Interviewer: Here is a site that asks for two kinds of chemistry at once. Acidic side chains line its helices, while oily and aromatic ones sit close by on the strands and helices. A binder has to satisfy the charge without spoiling the greasy contacts. The target is an excinuclease from Kurthia zopfii, possibly one domain of it, and the binder is an antibody Fv, a paired VH and VL.

Target sequence: MNKRFKITKLDEQQNPTLTLEQCKEYFGTMPDFTYEDAFISKNKEGVTMTIKGDFFMWQIQDVSFPFRFFDGEIYVAVSHPIIMEKVQEIAGDLQAEFIEG

Starting design, VH and VL: VH: QVQLQQWGAGLLKPSETLSLTCGVYGESLDYYFYSWVRQPPGKRLEWIGEIFSNGKTNYHPSLKSRVTISLDMSKNQFSLNLTSVTAADTAVYFCARGSLSSRSYLGPWGQGTLVTVSS VL: DIQMTQSPSFVSASVGDRVTITCRASQGVFNSLAWYQQKPGKAPKLVIYAVSNLQSGVPSRFSGSGSGTEFTLTISSLQPEDFATYYCQHHRRYSSFGQGTKLEIK

In silico complex, binder last:
């Protein structure tokens, strides 16, 4: 069962303040991330699904884990403790919080 | 406990290629990246570059034209090649490991190899 | 490229003294800042990572603080085994080390 987390930096009015350009700059310094404007997956029926969006793909060997920027926040599914450690690092670097949900 | 042990030739002539290998031994708790760092006698530590588990490399700009770092996952080894050496490349060379989940630090480190470039 | 500048370059202090070493980055490095202890003939040993996190097995007299471009390593009560050279390191696009601070005990 994978928990979902978001990385968010709220101003005093509770508005998300992260921008796509800030995320591109931040993740762009890390060779183990690549930016993708779509995510491609297959469902249980073998049908290929393409989801457009802003994805920072964390590549570990031949496996990738999406960190999705959407509407001022970064979303990630935590399927392994190493991903949670990375969430904590990213949140710290961005002076942001991480929240389950 | 993970340990890094390094080997390679320690005495070179100018224009030769420095070649060092670092072996990684023991249990792994996290996914990793690997680095080479050198220290000229009596001077500060100098970062050379790194290689990530996806095969991508990142080299210090002052060295990138001469440096190659390679990773052999099947042998748990990574290597440093530095071409066209001069006396300025005389240093103790260290390999080190970092965690993909925390890029702020390096460790454990290899024992160090003194490489001397003679005239 | 980000330059790291440590101060002081040299410290002479007595057992029990509080020692603070400062590291300045020429640009912001986020929390990608570590401190190492190096003794002669040895590889560096990690002391502090991500600005303020104490590495396992390192005595609690060591602490780190700072943000942005200015960071400190503090030893709250100096012990004889603490004499060494200390280095800060940043790690973003590239990495570099400070010039080192040699700590001698009187």
């Amino acid at each position: 069962m994978n928990k979902r987390f978001k990385i968010t930096k709220l101003d005093e009015q509770q508005n998300p303040t992260l921008t796509l350009e800030q995320c591109k700059e931040y993740f762009g310094t890390m060779p183990d991330f690549t930016y993708e404007d779509a995510f491609i997956s297959k469902n249980k029926e073998g049908v290929t699904m393409t989801i457009k969006g802003d994805f920072f793909m964390w590549q570990i060997q031949d496996v990738s884990f999406p960190f999705r920027f959407f509407d001022g926040e970064i979303y990630v599914a935590v399927s392994h403790p190493i991903i949670m450690e990375k969430v904590q690092e990213i949140a710290g670097d961005l002076q942001a919080e991480f929240i389950e949900g | 406990q993970v340990q890094l042990q390094q080997w390679g030739a320690g005495l070179l002539k100018p224009s030769e290629t420095l070649s060092l290998t670092c072996g990684v031994y023991g249990e792994s708790l996290d996914y990793y990246f690997y680095s080479w760092v050198r220290q000229p006698p009596g001077k500060r530590l100098e970062w050379i570059g790194e290689i990530f588990s996806n095969g991508k490399t990142n080299y210090h700009p002052s060295l990138k034209s001469r440096v190659t770092i390679s990773l052999d996952m099947s042998k748990n080894q990574f290597s440093l090649n530095l071409t066209s050496v001069t006396a300025a490349d005389t240093a103790v060379y260290f390999c080190a490991r970092g965690s993909l989940s925390s890029r702020s630090y390096l460790g454990p480190w290899g024992q160090g190899t003194l490489v001397t470039v003679s005239s | 490229d980000i330059q790291m500048t440590q101060s002081p370059s040299f410290v002479s202090a007595s057992v029990g003294d509080r020692v603070t070493i400062t590291c300045r980055a020429s640009q912001g490095v986020f929390n990608s800042l570590a401190w190492y202890q190096q003794k002669p003939g040895k590889a560096p040993k990690l002391v502090i990572y991500a600005v303020s996190n104490l590495q396992s097995g390192v005595p609690s007299r060591f602490s780190g603080s700072g943000s942005g471009t200015e960071f400190t390593l503090t030893i709250s009560s100096l012990q004889p085994e603490d004499f060494a050279t200390y280095y800060c390191q940043h790690h973003r696009r590239y990495s570099s080390f400070g010039q080192g601070t040699k700590l001698e005990i009187k």

Designer: Residues are numbered straight along each chain as shown, not by an antibody scheme. Everything said here about binding, structures and outcomes alike, comes from computed models and not from measurement. In the starting model, VH covers the target's I60, I82 and the loop around P31, while VL sits over Y26, T29 and the acidic D93.

Interviewer: Start with VH S101H, in CDR-H3. Does that variant still hold onto the target as well as before?

Designer: No, it is predicted to hold on far less well. In the baseline, S101 packs against the target's I82 and E85 and hydrogen-bonds to E85. With H101 the model gives no placement worth trusting, so there are no new contacts to read. My inference is that histidine is too bulky for a spot that a small serine fills. The baseline keeps S101.

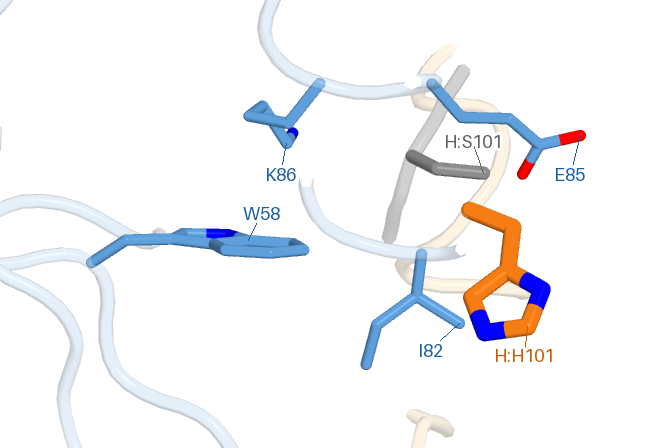
Close-up of VH S101H with the target's W58, I82, E85 and K86; the old side chain is gray, the new one orange and the target's residues blue. Dashes in these pictures mark polar contacts in a single prediction; the discussion ignores those that don't recur across predictions.

Interviewer: The next design pairs two mutations, L100R in CDR-H3 of VH and N31R in CDR-L1 of VL. How do they alter the interaction?

Designer: The predicted interaction is greatly diminished. L100 packs on the target's I60, and its backbone hydrogen-bonds to K86. VL N31 bonds through its side chain to the backbone of G92 and through its own backbone to D93. Neither arginine gets a reliable position in the model. A charged side chain probably suits I60 poorly, but the pair doesn't show which mutation does the harm. Both are dropped.

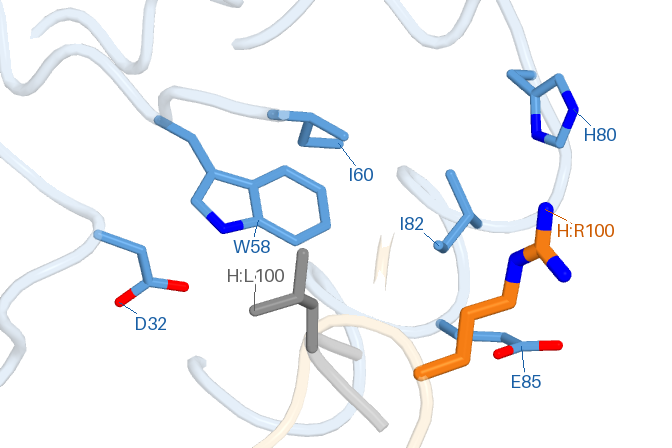
Close-up of VH L100R, laid onto the earlier design's pose, with the target's D32, W58, I60, H80, I82 and E85.

Interviewer: Now VH D30L, in CDR-H1. How does it bind compared with the baseline?

Designer: It is predicted to bind more tightly, and L30 joins the baseline. D30 has no steady contact with the target, whereas L30 packs on I60 and Q61. Elsewhere, VH R103 gains a salt bridge with D32, and VL R92 gives up its hydrogen bond to T29 and its salt bridge with D93 for a salt bridge with E25. The likely reason is that position 30 now touches the target at all.

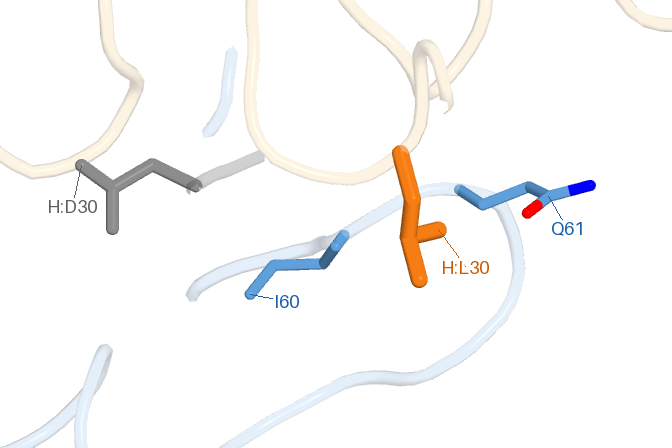
Close-up of VH D30L, with the old binder laid onto the new pose, and the target's I60 and Q61.

Interviewer: Right beside it is VH Y31. Does Y31E hold on as well?

Designer: No, much less well, according to the prediction. Y31 packs on the target's I60, H80 and I82 and hydrogen-bonds to H80. E31 leaves the model without a dependable pose. Glutamate swaps an aromatic ring for a negative charge, which is probably a bad match for two isoleucines. Y31 stays.

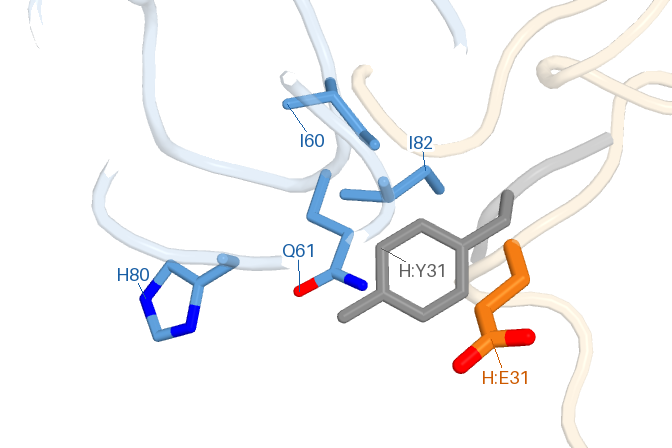
Close-up of VH Y31E with the target's I60, Q61, H80 and I82.

Interviewer: Back to CDR-H3 of VH, with L100S and S102T together. What happens to the interaction?

Designer: It is greatly diminished in the prediction. L100 is the residue against I60, with its backbone bonded to K86, while S102 only grazes E89. Neither replacement is placed with confidence. Serine is small and polar, so it likely offers I60 little, though S102T can't be ruled out as a contributor. The baseline is unchanged.

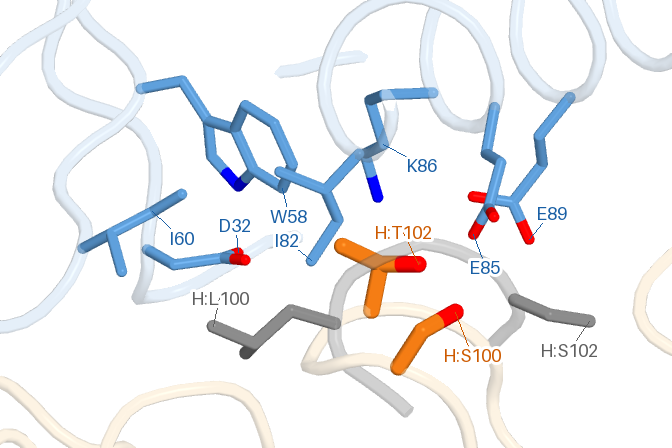
Close-up of VH L100S and S102T, laid onto the earlier design's pose, with the target's D32, W58, I60, I82, E85, K86 and E89.

Interviewer: Over to VL and CDR-L1. How does F30Y compare with the baseline?

Designer: It is expected to bind more tightly, so Y30 is carried forward. The listed contacts don't explain why: F30 packs on the target's Y26 and D93, and Y30 packs on the same two. The ring is kept and a polar hydroxyl is added, but no new bond appears in the model.

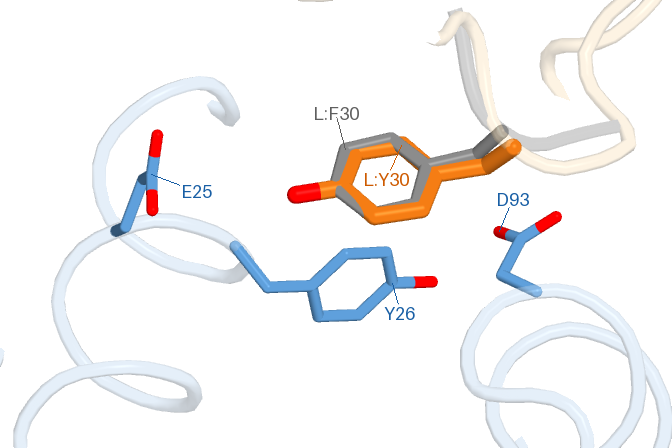
Close-up of VL F30Y with the target's E25, Y26 and D93.

Interviewer: With E25 and D93 nearby, a positive charge sounds natural there. Does VL Y30K hold on as well?

Designer: No, it is predicted to do far worse. Y30's packing on Y26 and D93 is the contact at stake, and the model finds no convincing pose with K30. I infer that attraction to the acids doesn't make up for losing the aromatic ring beside Y26. Y30 remains.

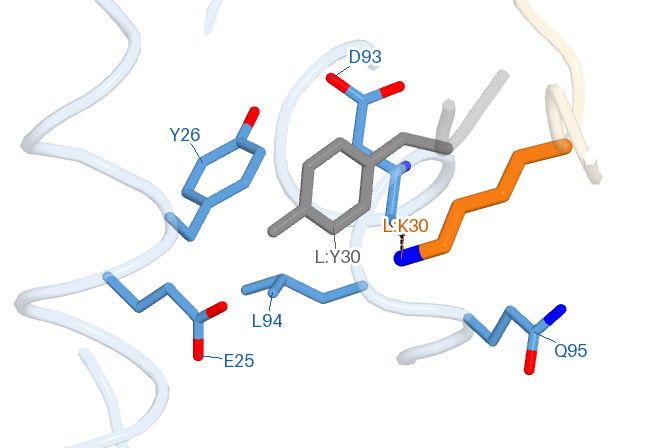
Close-up of VL Y30K with the target's E25, Y26, D93, L94 and Q95.

Interviewer: Return to VH position 31, this time with Y31A. What does it do to the interaction?

Designer: The interaction is predicted to be diminished, plainly but less severely than with Y31E. A31 still packs on I60, but the contacts with I82 and H80 are gone, including the hydrogen bond to H80. Alanine is probably just too small to cover what tyrosine covers. The baseline keeps Y31.

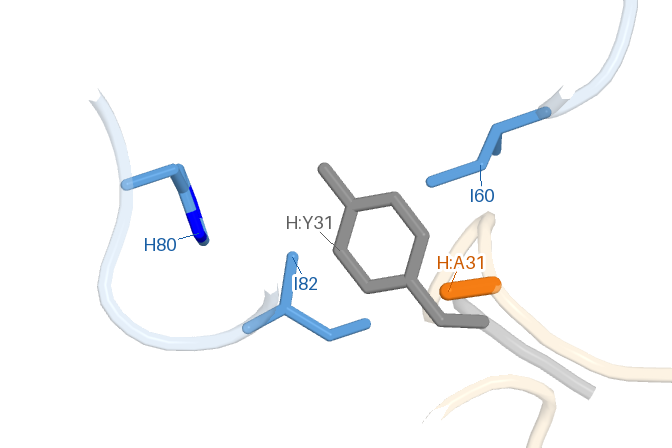
Close-up of VH Y31A with the target's I60, H80 and I82.

Interviewer: Next come two lysines in VL, S32K in CDR-L1 and R93K in CDR-L3. How does the pair bind compared with the baseline?

Designer: More tightly, by prediction, and both lysines are kept. S32 has only a marginal contact with D93, while K32 forms a salt bridge with D93 and a hydrogen bond to Y26. K93 keeps R93's packing on T29 but loses its hydrogen bond to the backbone of G28. Around them, VH R103 trades packing on M30 for a hydrogen bond to the backbone of T29, VL R92 now packs on T29, and VH N54 loses a bond to the backbone of P31. Opposite charges meeting at D93 are a likely reason, but the two mutations aren't separated.

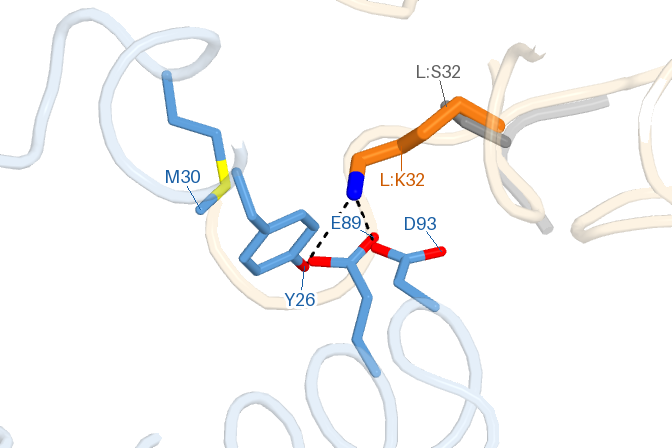
Close-up of VL S32K with the target's Y26, M30, E89 and D93.

Interviewer: The baseline now has L30 in VH. Does L30N hold on as well?

Designer: Yes, about as well, the prediction says. L30 packs on I60 and Q61, while N30 makes a hydrogen bond to Q61 instead. A polar contact seems able to stand in for the greasy one here. With no gain predicted, L30 stays in the baseline.

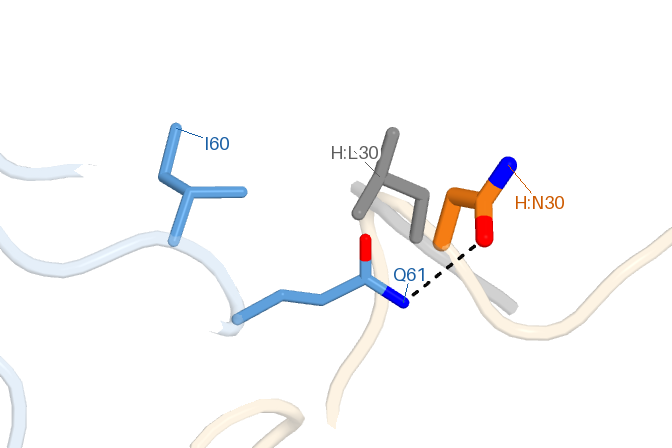
Close-up of VH L30N with the target's I60 and Q61.

Interviewer: And VL Y30D? How does it alter the interaction?

Designer: It greatly diminishes it, as modelled. In place of Y30's packing on Y26 and D93, D30 puts a negative charge close to the negative D93. VL N31 loses its bonds to the backbone of G92 and to D93, and VH R103 loses its bond to the backbone of T29. VH N54 regains one to the backbone of P31. Repulsion between like charges, on top of the missing ring, is the probable cause. The mutation is dropped.

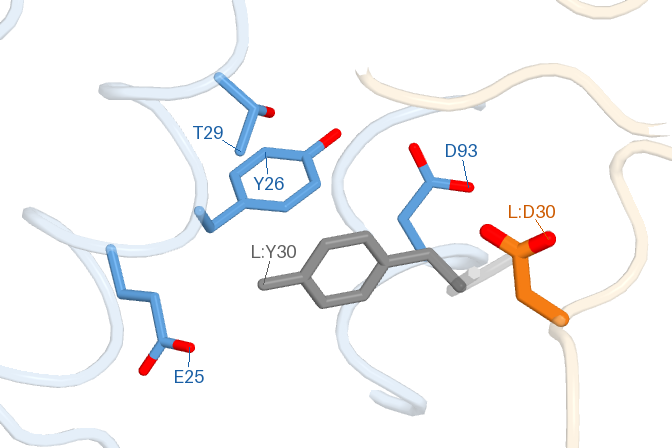
Close-up of VL Y30D with the target's E25, Y26, T29 and D93.

Interviewer: Now two VL mutations at once, Y30F and K32S. How does that design bind compared with the baseline?

Designer: More weakly, by a plain margin in the prediction. F30 keeps the packing on Y26 and D93, but S32 gives up K32's salt bridge with D93 and hydrogen bond to Y26, leaving only a faint contact with D93. In VH, N54 swaps packing on Q61 for a bond to the backbone of P31, and R103 packs on M30. The lost charge pairing may well matter, although Y30F could contribute too. Y30 and K32 both stay.

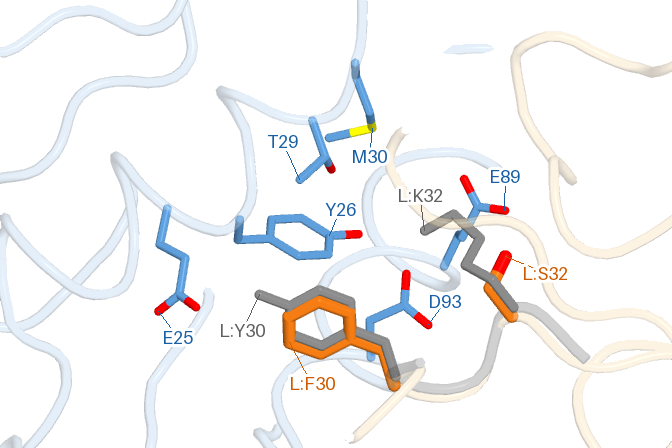
Close-up of VL Y30F and K32S with the target's E25, Y26, T29, M30, E89 and D93.

Interviewer: VH S101 has a hydrogen bond to E85. Does S101A hold on as well without it?

Designer: Yes, roughly as well, as predicted. A101 keeps the packing on I82 and E85 and loses only the hydrogen bond. That suggests the bond adds little, and that a small side chain is what the spot accepts. The baseline keeps S101, since nothing is gained.

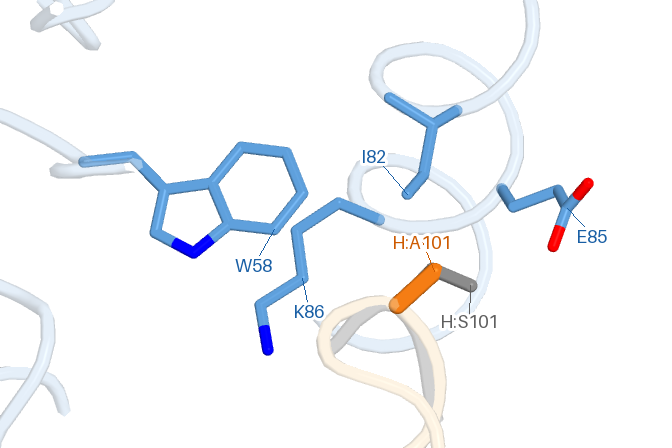
Close-up of VH S101A with the target's W58, I82, E85 and K86.

Interviewer: Then VH S102T together with VL R92G. What becomes of the interaction?

Designer: It is greatly diminished in the prediction. T102 grazes E89 just as S102 does. R92, though, has a salt bridge with E25 and packs on T29, and G92 has no steady contact. Nearby, VL Y30 loses its packing on Y26, VL N31 its bond to the backbone of G92, and VH R103 its bond to the backbone of T29, while VH N54 gains one to the backbone of P31. Glycine has no side chain to answer E25's charge, which is the likelier cause, but S102T is never tested alone. Both are rejected.

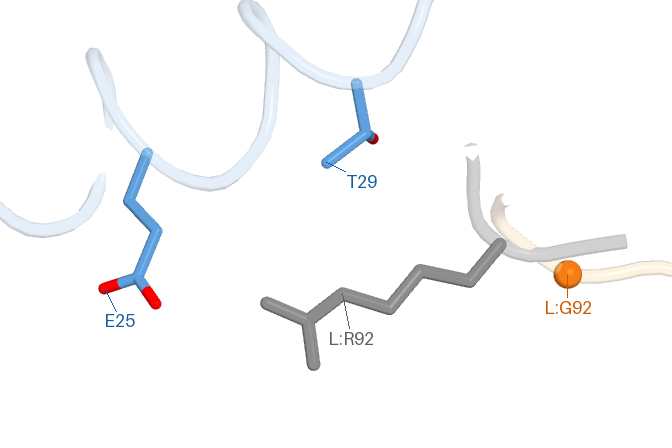
Close-up of VL R92G with the target's E25 and T29.

Interviewer: Another pair across the chains, VH S101T and VL Y30T. How does it bind compared with the baseline?

Designer: Far more weakly, by prediction. T101 keeps the hydrogen bond to E85 and packs on W58, I82, E85 and K86, which is more than S101 does. T30, however, has no steady contact where Y30 packs on Y26 and D93. VH L100 also shifts from I60 to W58, Y31 loses its packing on H80, and N54 exchanges packing on Q61 for a bond to the backbone of P31. Losing the ring at VL 30 is a plausible reason, but the pair leaves the blame unsettled. The baseline stands.

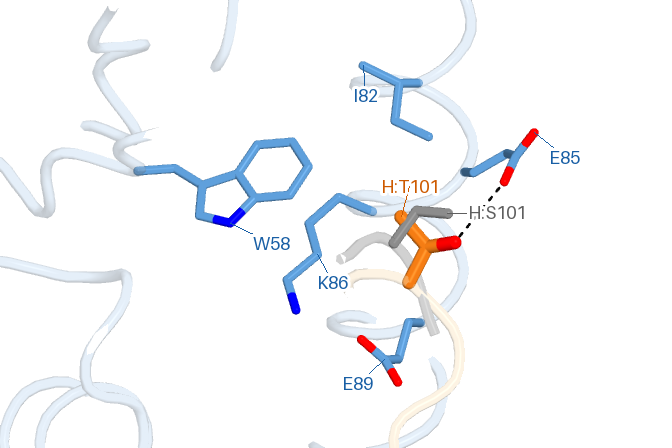
Close-up of VH S101T with the target's W58, I82, E85, K86 and E89.

Interviewer: Finally, VH L100W, a larger greasy side chain against I60. Does it hold on as well?

Designer: No, far less well in the prediction. W100 packs on Q59, I60 and Q61, and its backbone still bonds to K86, so its own contacts grow. Its neighbors pay: L30 loses I60, and Y31 loses both its packing on H80 and its hydrogen bond there. VH R103 gains packing on P31, and VL K93 a backbone-to-backbone bond with T29. Tryptophan's size probably crowds the others out. L100 remains.

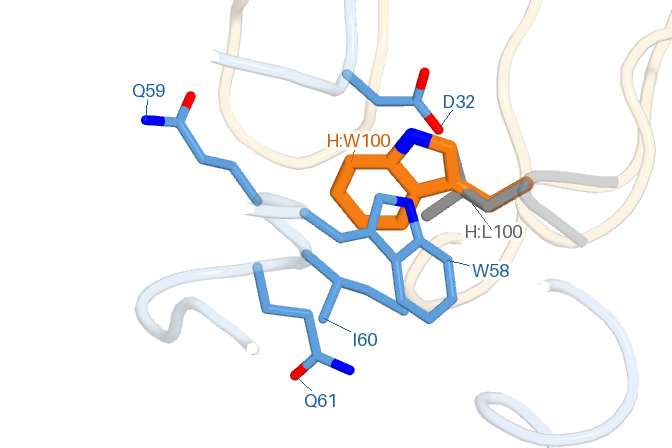
Close-up of VH L100W with the target's D32, W58, Q59, I60 and Q61.

Interviewer: So which design ends up on top?

Designer: The baseline with D30L in VH and F30Y, S32K and R93K in VL. It is predicted to bind far better than the starting design, with a confidently modelled interface.

Final design, VH and VL: VH: QVQLQQWGAGLLKPSETLSLTCGVYGESLLYYFYSWVRQPPGKRLEWIGEIFSNGKTNYHPSLKSRVTISLDMSKNQFSLNLTSVTAADTAVYFCARGSLSSRSYLGPWGQGTLVTVSS VL: DIQMTQSPSFVSASVGDRVTITCRASQGVYNKLAWYQQKPGKAPKLVIYAVSNLQSGVPSRFSGSGSGTEFTLTISSLQPEDFATYYCQHHRKYSSFGQGTKLEIK

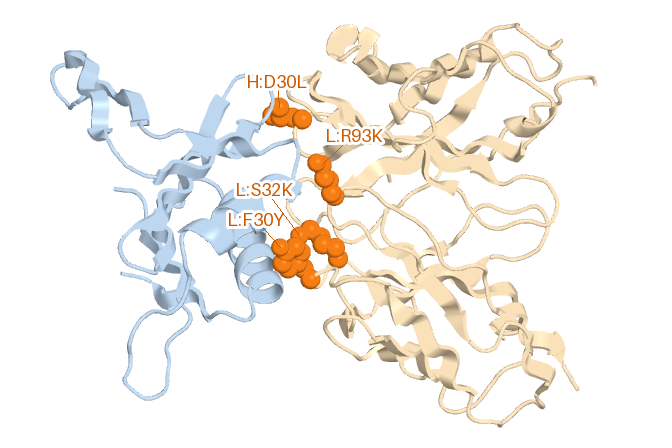
The whole final complex, target in pale blue and binder in pale orange, with the side chains that differ from the start shown as orange spheres.

Interviewer: What does this target want from a binder, then?

Designer: On the VH side, the predictions favor tyrosine at 31, to cover I60, I82 and H80; both alanine and glutamate lose ground. At 100 they favor leucine against I60. Tryptophan fails there alone, and arginine and serine fail in pairs. Position 101 wants something small, serine or alanine; histidine fails, and threonine is tested only in a losing pair. Position 30 accepts leucine or asparagine, provided it reaches Q61.

On the VL side, position 30 wants an aromatic ring beside Y26, with tyrosine favored over phenylalanine. Lysine and aspartate both do badly there. Positive charge looks useful nearby instead: K32 faces D93 and R92 faces E25, though the evidence for each comes from paired mutations. R93K also arrives in a pair, so its own value is unknown.

The thing to avoid is charge in the wrong place, whether against the isoleucines or in place of the ring at VL 30, along with bulk that pushes neighbors off their contacts. Other modelled contacts, such as VH F52 on P31 and D32, are never varied, so their importance remains open.